Q: The site on this acyl carrier protein, from an unclassified Candidatus Omnitrophota bacterium, mixes small hydrophobic side chains with acids and lysines across helices and loops. How does a nanobody cover the greasy parts while satisfying the charges? Here are the sequences, each numbered sequentially, without antibody numbering.

Target: MAVEQKVKEVLKKVLDIKESEIVPGAKLDESLGIDSTEMVEISVAIKKELGIPLKDNELKKSHSFNEIVAIIASKKPTGSSSHGLGCGCGH

Starting nanobody: QVQLQESGGGLVQAGGSLRLSCAASGRTFNIILMGWFRQAPGKEREFVAAVNWRDGTTYNADSVKGRFTISRDNAKNTVSLQMNSLKPEDTAVYYCAARVRDYVTGTRYYYWGQGTQVTVSS

Predicted starting complex, target first:
Amino acid sequence: MAVEQKVKEVLKKVLDIKESEIVPGAKLDESLGIDSTEMVEISVAIKKELGIPLKDNELKKSHSFNEIVAIIASKKPTGSSSHGLGCGCGH
Amino acid sequence: QVQLQESGGGLVQAGGSLRLSCAASGRTFNIILMGWFRQAPGKEREFVAAVNWRDGTTYNADSVKGRFTISRDNAKNTVSLQMNSLKPEDTAVYYCAARVRDYVTGTRYYYWGQGTQVTVSS
């Protein structure tokens, strides 16, 4: 399952919302009315469901869905783009 | 319209165990998540653990992972927090919380218990 779809599933189950309620470019707090407590729950759920390292304040309620997906995608271990100094793809 | 009642707090020595319980009453069919937060003196309230009410998925903060286990009793609308290998740093007031959906307004609310003191002595 792609990162985008996994994040959608987490939002749907943690917030009890439909996929159609997710506005990909809109800030989560403005479009979904989430608060800081909900953002903590979302972050913990993403960490568990996707098995990725996240720090407490990396994901913010002021992020959009698209921004969250981008942050998470930068953390997936691809390995194939490494050239010894540990940058993302093609730096 | 959800009431939460915590129980099971107290004084325990480091390395010991406690089990907290939280019973929900009222309009409990709309619970989305139920779990625990804690607040130590002079610190902000922090997330501890929660369970998704629909599918039973559990979540833990990193600070308690492997030591605390949240569980749900489906028949009794209760959650329990088994706290093992307790450390002085776990000393706090533990609050039960439930996130509830109001399907008439579409709004999500947190309901909070009154808190139960956990004190871990060294």

A: The nanobody's CDR1 and CDR2 meet target Lys13, Val14 and Asp16, with CDR2 also reaching Lys48. CDR3 lies against the target's Leu15, Thr37, Glu38 and Glu41, and framework residues add further contacts. All structures and outcomes here come from computation, and none is measured. Each step mutates the baseline, meaning the best nanobody so far.

Q: Is N52S with T57Y predicted to gain or lose affinity?

A: It is predicted to lose a great deal, so the baseline stays. In CDR2, Asn52 hydrogen-bonds to the backbone of target Lys13, while Thr57 bonds to that lysine and touches Lys48. The variant cannot be placed reliably, leaving the cause open.

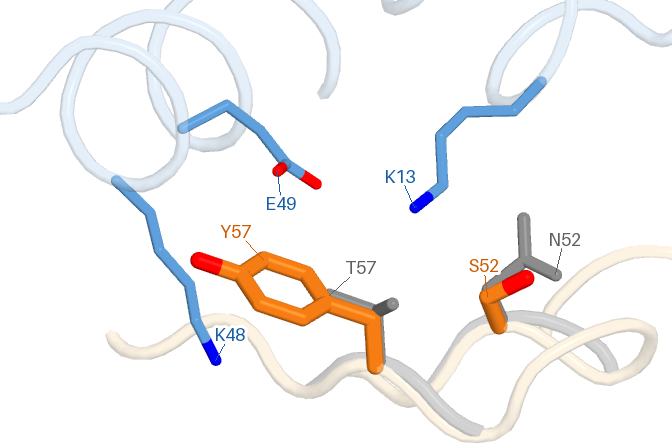
T57Y and N52S laid onto the earlier pose, with old side chains gray, new ones orange, and target Lys13, Lys48 and Glu49 blue. Dashes in these pictures mark polar contacts in a single prediction; the text follows the consensus of the predictions, so the two can differ.

Q: Does Y103N with R108K bind less well than the baseline?

A: Yes, it is predicted to, and is dropped. In CDR3, Tyr103 has no lasting contact, but Arg108 touches target Leu15, bonds to the Leu32 backbone and pairs with Glu38. Lysine keeps the charge but may not reach all those partners; the variant's position is too uncertain to tell.

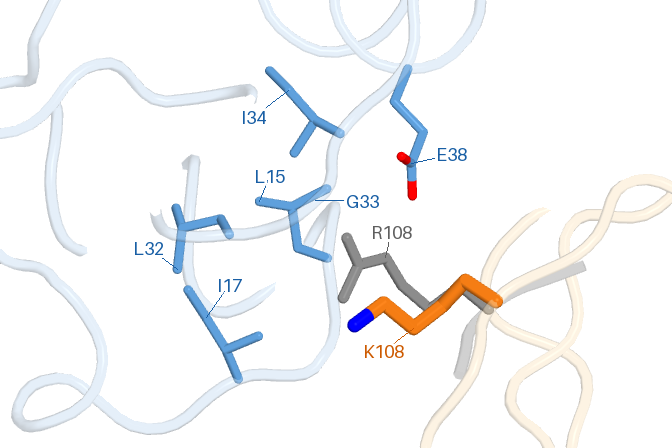
R108K laid onto the earlier pose, near target Leu15, Leu32 and Glu38.

Q: Do N52S and Y110L leave affinity intact?

A: Predicted affinity actually increases, making this the baseline. Ser52 rests against target Lys13 without the backbone bond. In CDR3, Leu110 keeps tyrosine's contact with target Thr37 but gives up Glu41. Meanwhile, nanobody Arg54, Asp55 and Tyr59 gain contacts with the target's Lys12 backbone, Lys13 and Glu49, respectively. CDR2 may be settling better, though neither mutation can claim the gain alone.

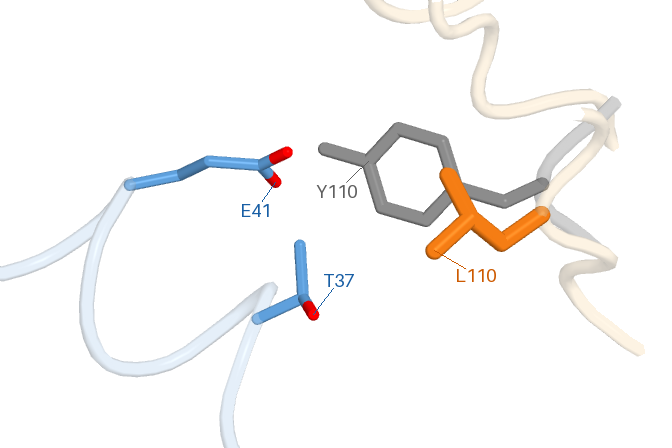
Y110L beside target Thr37 and Glu41.

Q: What is the expected effect of D55N with T57E?

A: Much weaker binding is expected, so neither is kept. Asp55 forms a salt bridge with target Lys13, and Thr57 hydrogen-bonds to it. The mutations move a negative charge along CDR2, potentially close to target Glu49. Repulsion is plausible, but no dependable complex emerges.

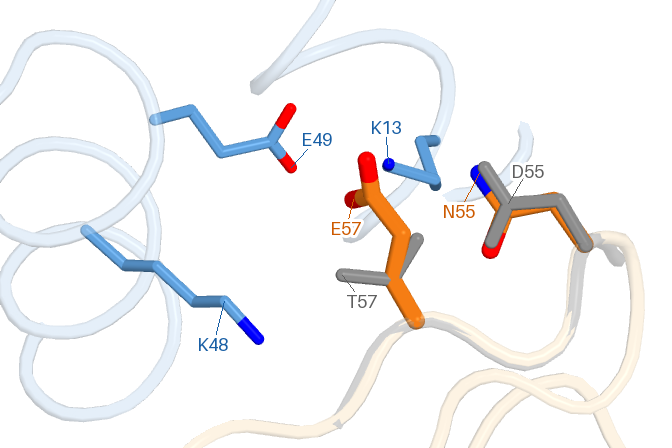
T57E and D55N laid onto the earlier pose, near target Lys13, Lys48 and Glu49.

Q: What verdict would you give R101M, V104E and L110F?

A: Strongly unfavourable in the prediction; the baseline stands. Arg101 bonds to the backbone of target Leu15 and Asp16 and pairs with the latter's acid, which methionine cannot do. The nanobody docks differently, with Met101 against target Gly33 and Phe110 against Glu21 instead of Thr37. Position 104 stays uninvolved. Losing the arginine may release CDR3.

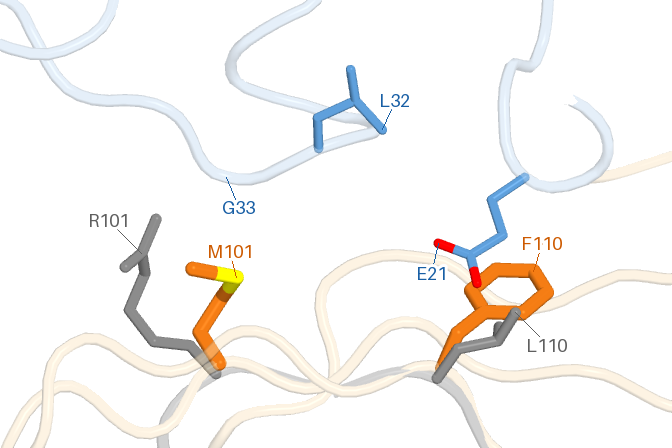
R101M and L110F near target Glu21, Leu32 and Gly33, with the old binder laid onto the new pose.

Q: Would L33S with T57Y gain or lose predicted affinity?

A: It is predicted to gain a great deal, and becomes the baseline. Tyr57 replaces threonine's bond to target Lys13 with a ring lying against Lys13, Ala45 and Glu49, and hydrogen-bonds to Glu49. In CDR1, Ser33 gives up leucine's contact with target Glu41, which framework Phe47 now touches. Nanobody Tyr59 reaches target Val14, and Ser52 bonds to the Lys13 backbone. Since T57Y fares badly in the first step, its value seems to depend on positions 33 or 110.

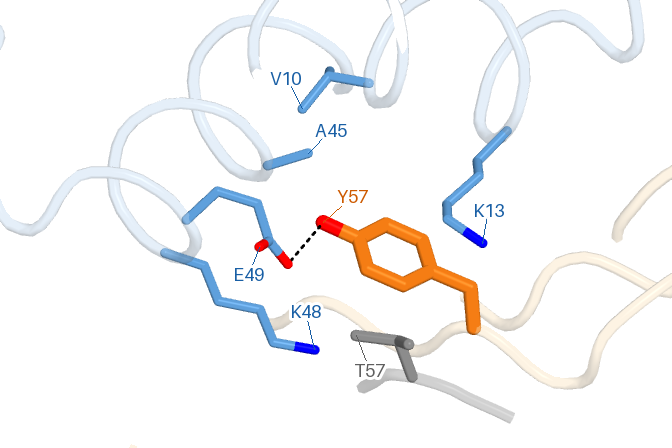
T57Y among target Lys13, Ala45, Lys48 and Glu49.

Q: Is binding weaker with I32E and S52G?

A: Yes, far weaker by prediction, and both are discarded. Ile32 in CDR1 rests against target Asp16, so glutamate could put like charges together. Glycine removes the side chain bonding to the target's Lys13 backbone. Without a trustworthy structure, repulsion remains an inference.

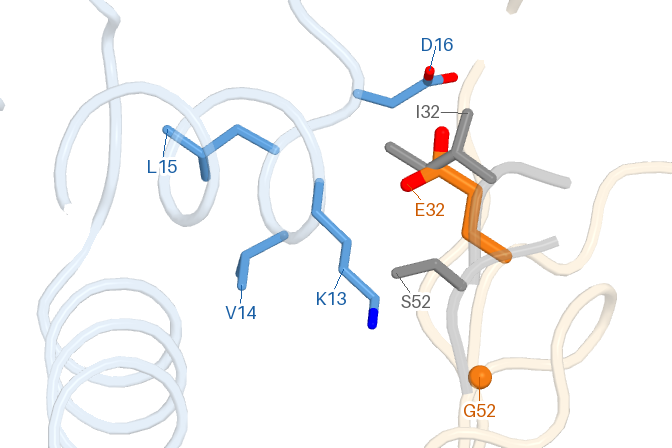
I32E and S52G near target Lys13 and Asp16.

Q: Does affinity survive S52N, Y57T and T107V?

A: No, predicted affinity drops, and the baseline holds. Asn52 keeps the backbone bond to target Lys13, and position 107 makes no lasting contact either way. Thr57 bonds to Lys13 but loses the target's Ala45 and Glu49, while nanobody Tyr59 leaves target Val14 and Glu41 for Lys48. The two tyrosines may support each other.

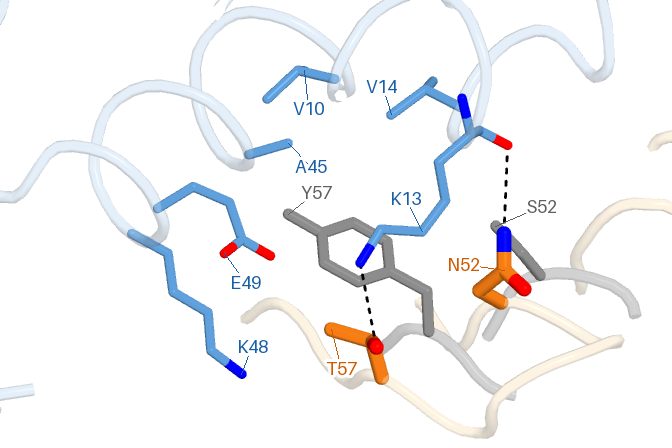
Y57T and S52N near target Lys13, Val14, Ala45 and Glu49.

Q: What should R54F with L110W do to binding?

A: It is expected to diminish it sharply, so neither carries forward. Trp110 keeps target Thr37, adds Glu41 and hydrogen-bonds to Asp35. However, Phe54 loses arginine's salt bridge to target Asp16, and nanobody Tyr57 slips off target Ala45. The added contacts apparently do not compensate.

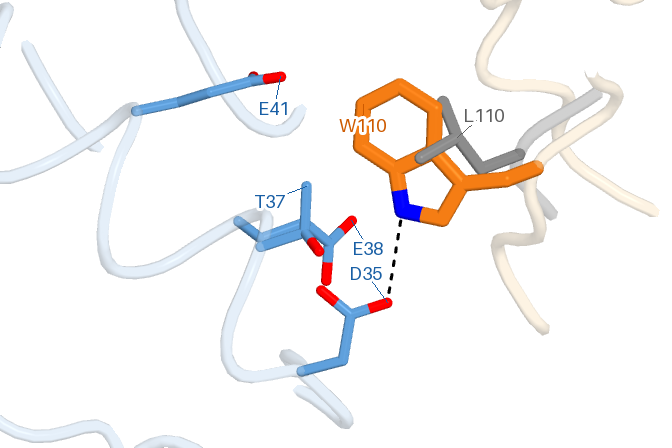
L110W beside target Asp35, Thr37 and Glu41.

Q: How do you judge S52G, D55N and V104Y?

A: Favourable: predicted binding goes up, giving a new baseline. Gly52 loses the bond to the target's Lys13 backbone, and Asn55 takes it up in place of aspartate's salt bridge. Position 104 still has no lasting contact. Nanobody Tyr57 adds target Val14, and Arg108 switches its backbone bond from target Leu32 to Leu15. Both CDR2 mutations appear in earlier losses, so this handover may need them together.

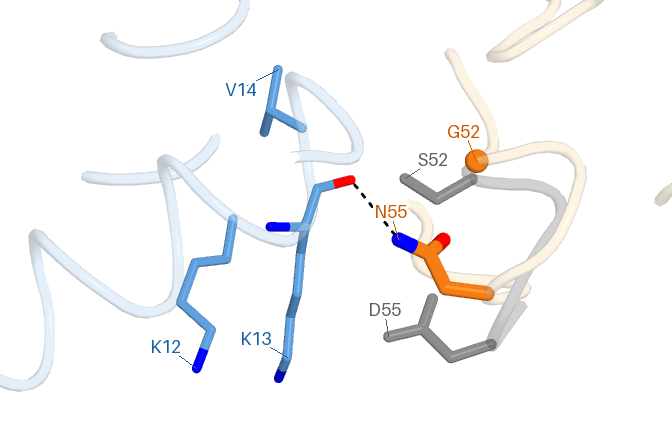
D55N and S52G beside target Lys12, Lys13 and Val14.

Q: Does predicted affinity rise or fall with I32V, R54N and Y57M?

A: It is predicted to fall greatly; the baseline stays. Val32 still touches target Asp16, but Asn54 offers that acid only a neutral hydrogen bond. Met57 reaches target Lys13 and Glu49 while losing Val14, Ala45 and the hydrogen bond. A flexible chain seems a poor substitute for the ring.

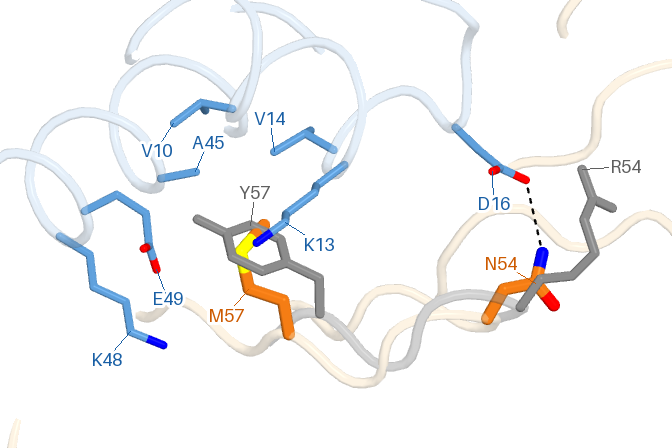
Y57M and R54N near target Lys13, Val14, Asp16, Ala45 and Glu49.

Q: Does the S33L, N55D and Y57T variant bind less well?

A: Yes, much less well in the model, and it is set aside. Leu33 regains target Glu41 and Asp55 its salt bridge to Lys13, but Thr57 touches only Lys48. Nanobody Tyr59 again loses target Val14 and its bond to Glu41, suggesting that the restored charge pair cannot replace the aromatic contacts.

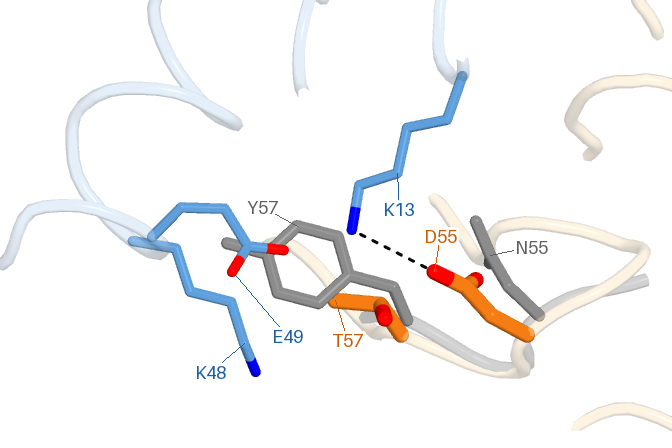
Y57T and N55D near target Lys13, Lys48 and Glu49, with the old binder laid onto the new pose.

Q: Is affinity preserved with S33L, Y57I and T107R?

A: No, predicted affinity falls steeply, so none is kept. Ser33 and Thr107 have no lasting contacts to lose, though larger replacements could crowd the interface. Isoleucine lacks the ring and hydroxyl that Tyr57 presents to target Glu49 and its neighbours. The variant's placement is unresolved.

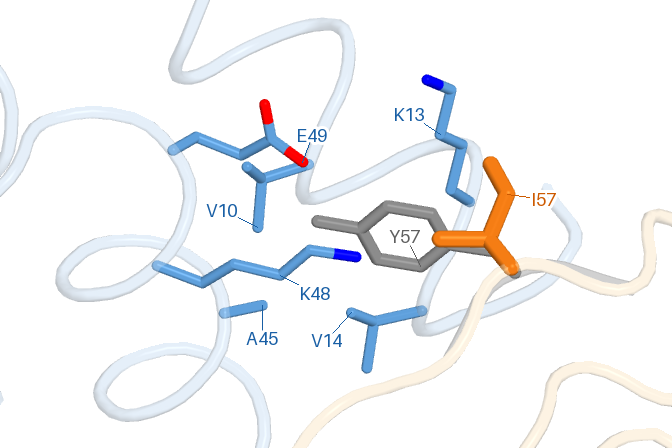
Y57I laid onto the earlier pose, near target Lys13, Val14, Ala45 and Glu49.

Q: What do you expect from Y57F, Y59G and R99D?

A: Binding is expected to diminish greatly, leaving the baseline unchanged. Phenylalanine cannot hydrogen-bond to target Glu49. Glycine removes the ring covering target Val14, Glu41, Val44 and Ala45. In CDR3, aspartate reverses the charge that pairs with target Asp35 and Glu38. Any could matter, and no reliable structure separates them.

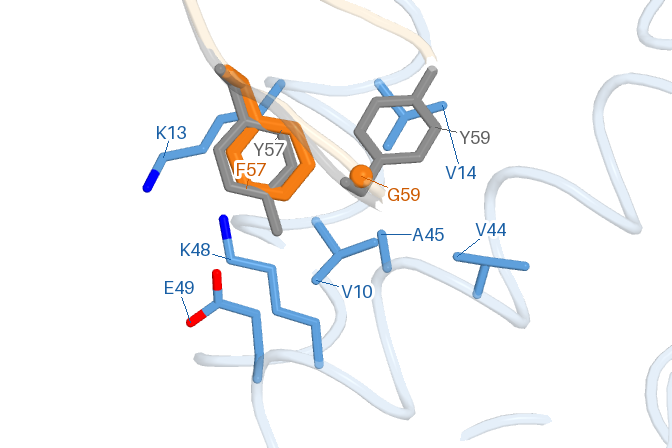
Y57F and Y59G laid onto the earlier pose, near target Val14, Val44, Ala45 and Glu49.

Q: What is the verdict on R54Q with Y57Q?

A: Very unfavourable for predicted binding; both are dropped. Glutamine can hydrogen-bond, but supplies neither Arg54's charge for target Asp16 nor Tyr57's flat surface for Val14 and Ala45. That is chemical reasoning only, as the docking is uncertain.

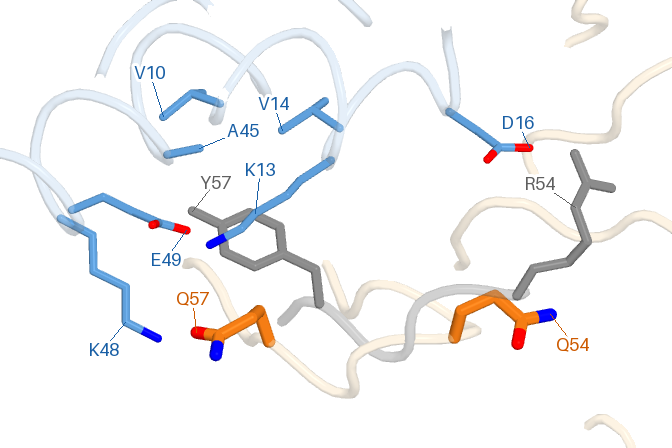
Y57Q and R54Q near target Val14, Asp16, Ala45 and Glu49.

Q: Is T28S with Y57T expected to gain or lose affinity?

A: It is expected to lose heavily, so the baseline remains. Thr28 in CDR1 has no persistent contact, whereas Tyr57 spans target Lys13, Val14, Ala45 and Glu49. The missing ring is the likelier cause, although the variant yields no credible complex.

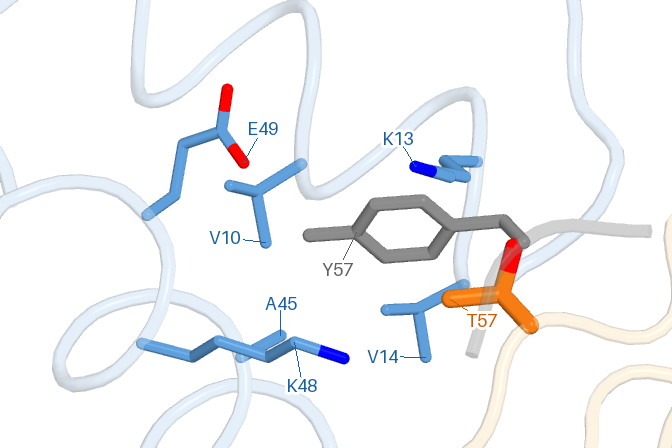
Y57T near target Lys13, Val14, Ala45 and Glu49.

Q: Do I32V, R54Y and L110N weaken binding?

A: Yes, greatly, according to the prediction, and none carries forward. Val32 keeps touching target Asp16, but Tyr54 loses the salt bridge to it and Asn110 leaves Thr37. Nanobody Arg99 also trades its pairing with target Asp35 for Glu41. Losing contacts in both CDR2 and CDR3 may explain the drop.

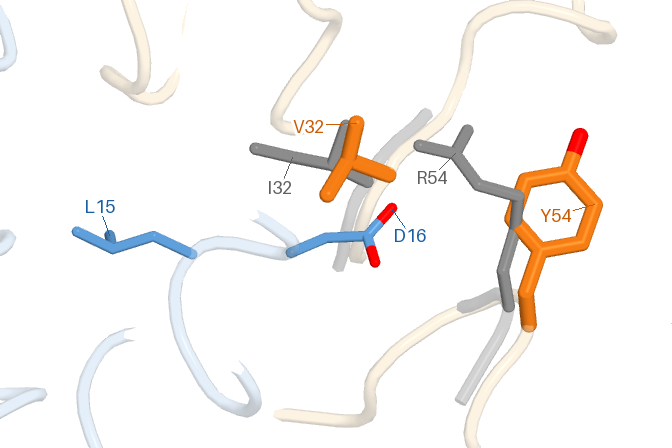
I32V and R54Y beside target Leu15 and Asp16.

Q: Do N55D, Y57T and L110Y leave affinity intact?

A: No, modelled affinity drops sharply; the baseline stays. Asp55 pairs with target Lys13, and Tyr110 touches Thr37 and Glu38 and bonds to Glu41. Yet Thr57 only grazes the target, and nanobody Tyr59 again withdraws from target Val14 and Glu41. The restored polar contacts seem worth less than the paired rings.

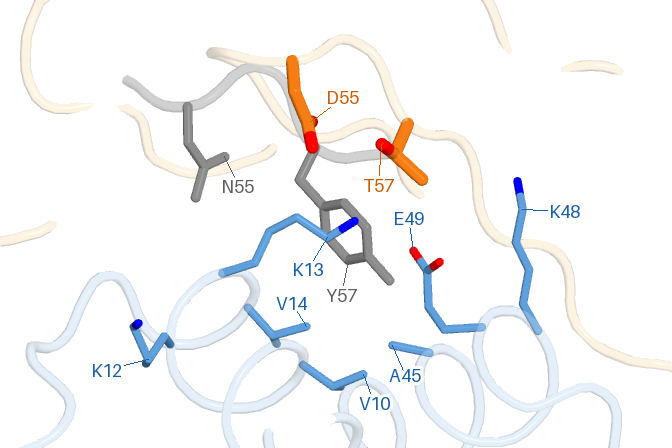
Y57T and N55D near target Lys13, Val14, Ala45 and Glu49.

Q: What effect is expected from Y57T with T58L?

A: A large predicted loss of binding, so neither is kept. Thr58 bonds to target Lys48 through its own backbone, which leucine could in principle preserve. That points toward losing Tyr57's broad contact, but the variant cannot be positioned with confidence.

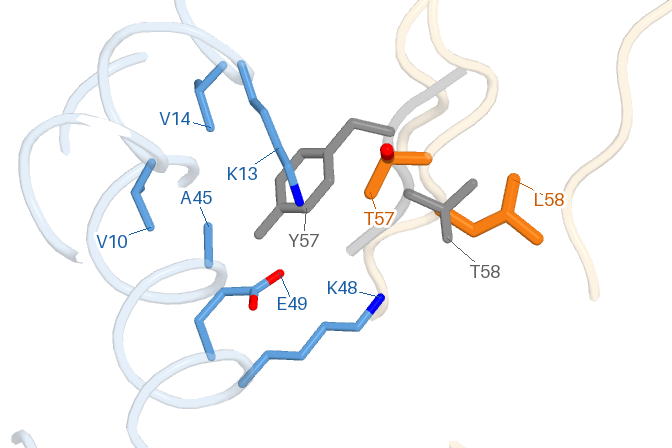
Y57T and T58L near target Lys13, Ala45, Lys48 and Glu49.

Q: Which design comes out best overall?

A: The baseline reached through S52G, D55N and V104Y. Relative to the start, it carries L33S, N52G, D55N, T57Y, V104Y and Y110L. It is predicted to bind far better, with a confidently modelled interface.

Final nanobody: QVQLQESGGGLVQAGGSLRLSCAASGRTFNIISMGWFRQAPGKEREFVAAVGWRNGYTYNADSVKGRFTISRDNAKNTVSLQMNSLKPEDTAVYYCAARVRDYYTGTRYLYWGQGTQVTVSS

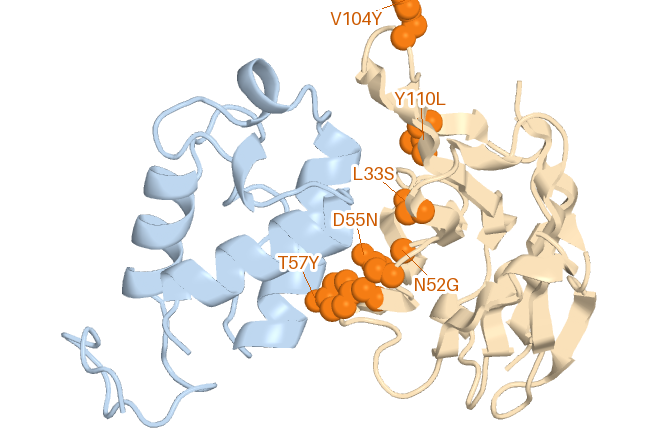
The whole final complex, with the target pale blue, the binder pale orange and side chains that differ from the start as orange spheres.

Q: What does this target want from a binder?

A: The predictions favor tyrosines at nanobody positions 57 and 59, covering target Val14 and Ala45 and hydrogen-bonding to Glu49 and Glu41, respectively. Tyr57 succeeds alongside a small Ser33 and Leu110, which rests against target Thr37. Gly52 with Asn55 suits the target's Lys13 backbone.

They also favor arginines facing the acids and exposed backbone: nanobody Arg54 for target Asp16, Arg99 for Asp35 and Glu38, Arg101 for the Leu15 and Asp16 backbone, and Arg108 for Leu15 and Glu38. The nanobody's framework contributes Phe37 and Phe47 against target Thr37 and Val44, and Asp62 opposite Lys47.

They argue against replacing those tyrosines or arginines, putting acids near target Asp16 or Glu49, and assuming that extra contacts at nanobody position 110 offset losses elsewhere. Every step combines mutations, so these preferences are inferred from combinations and may shift with the neighbouring residues.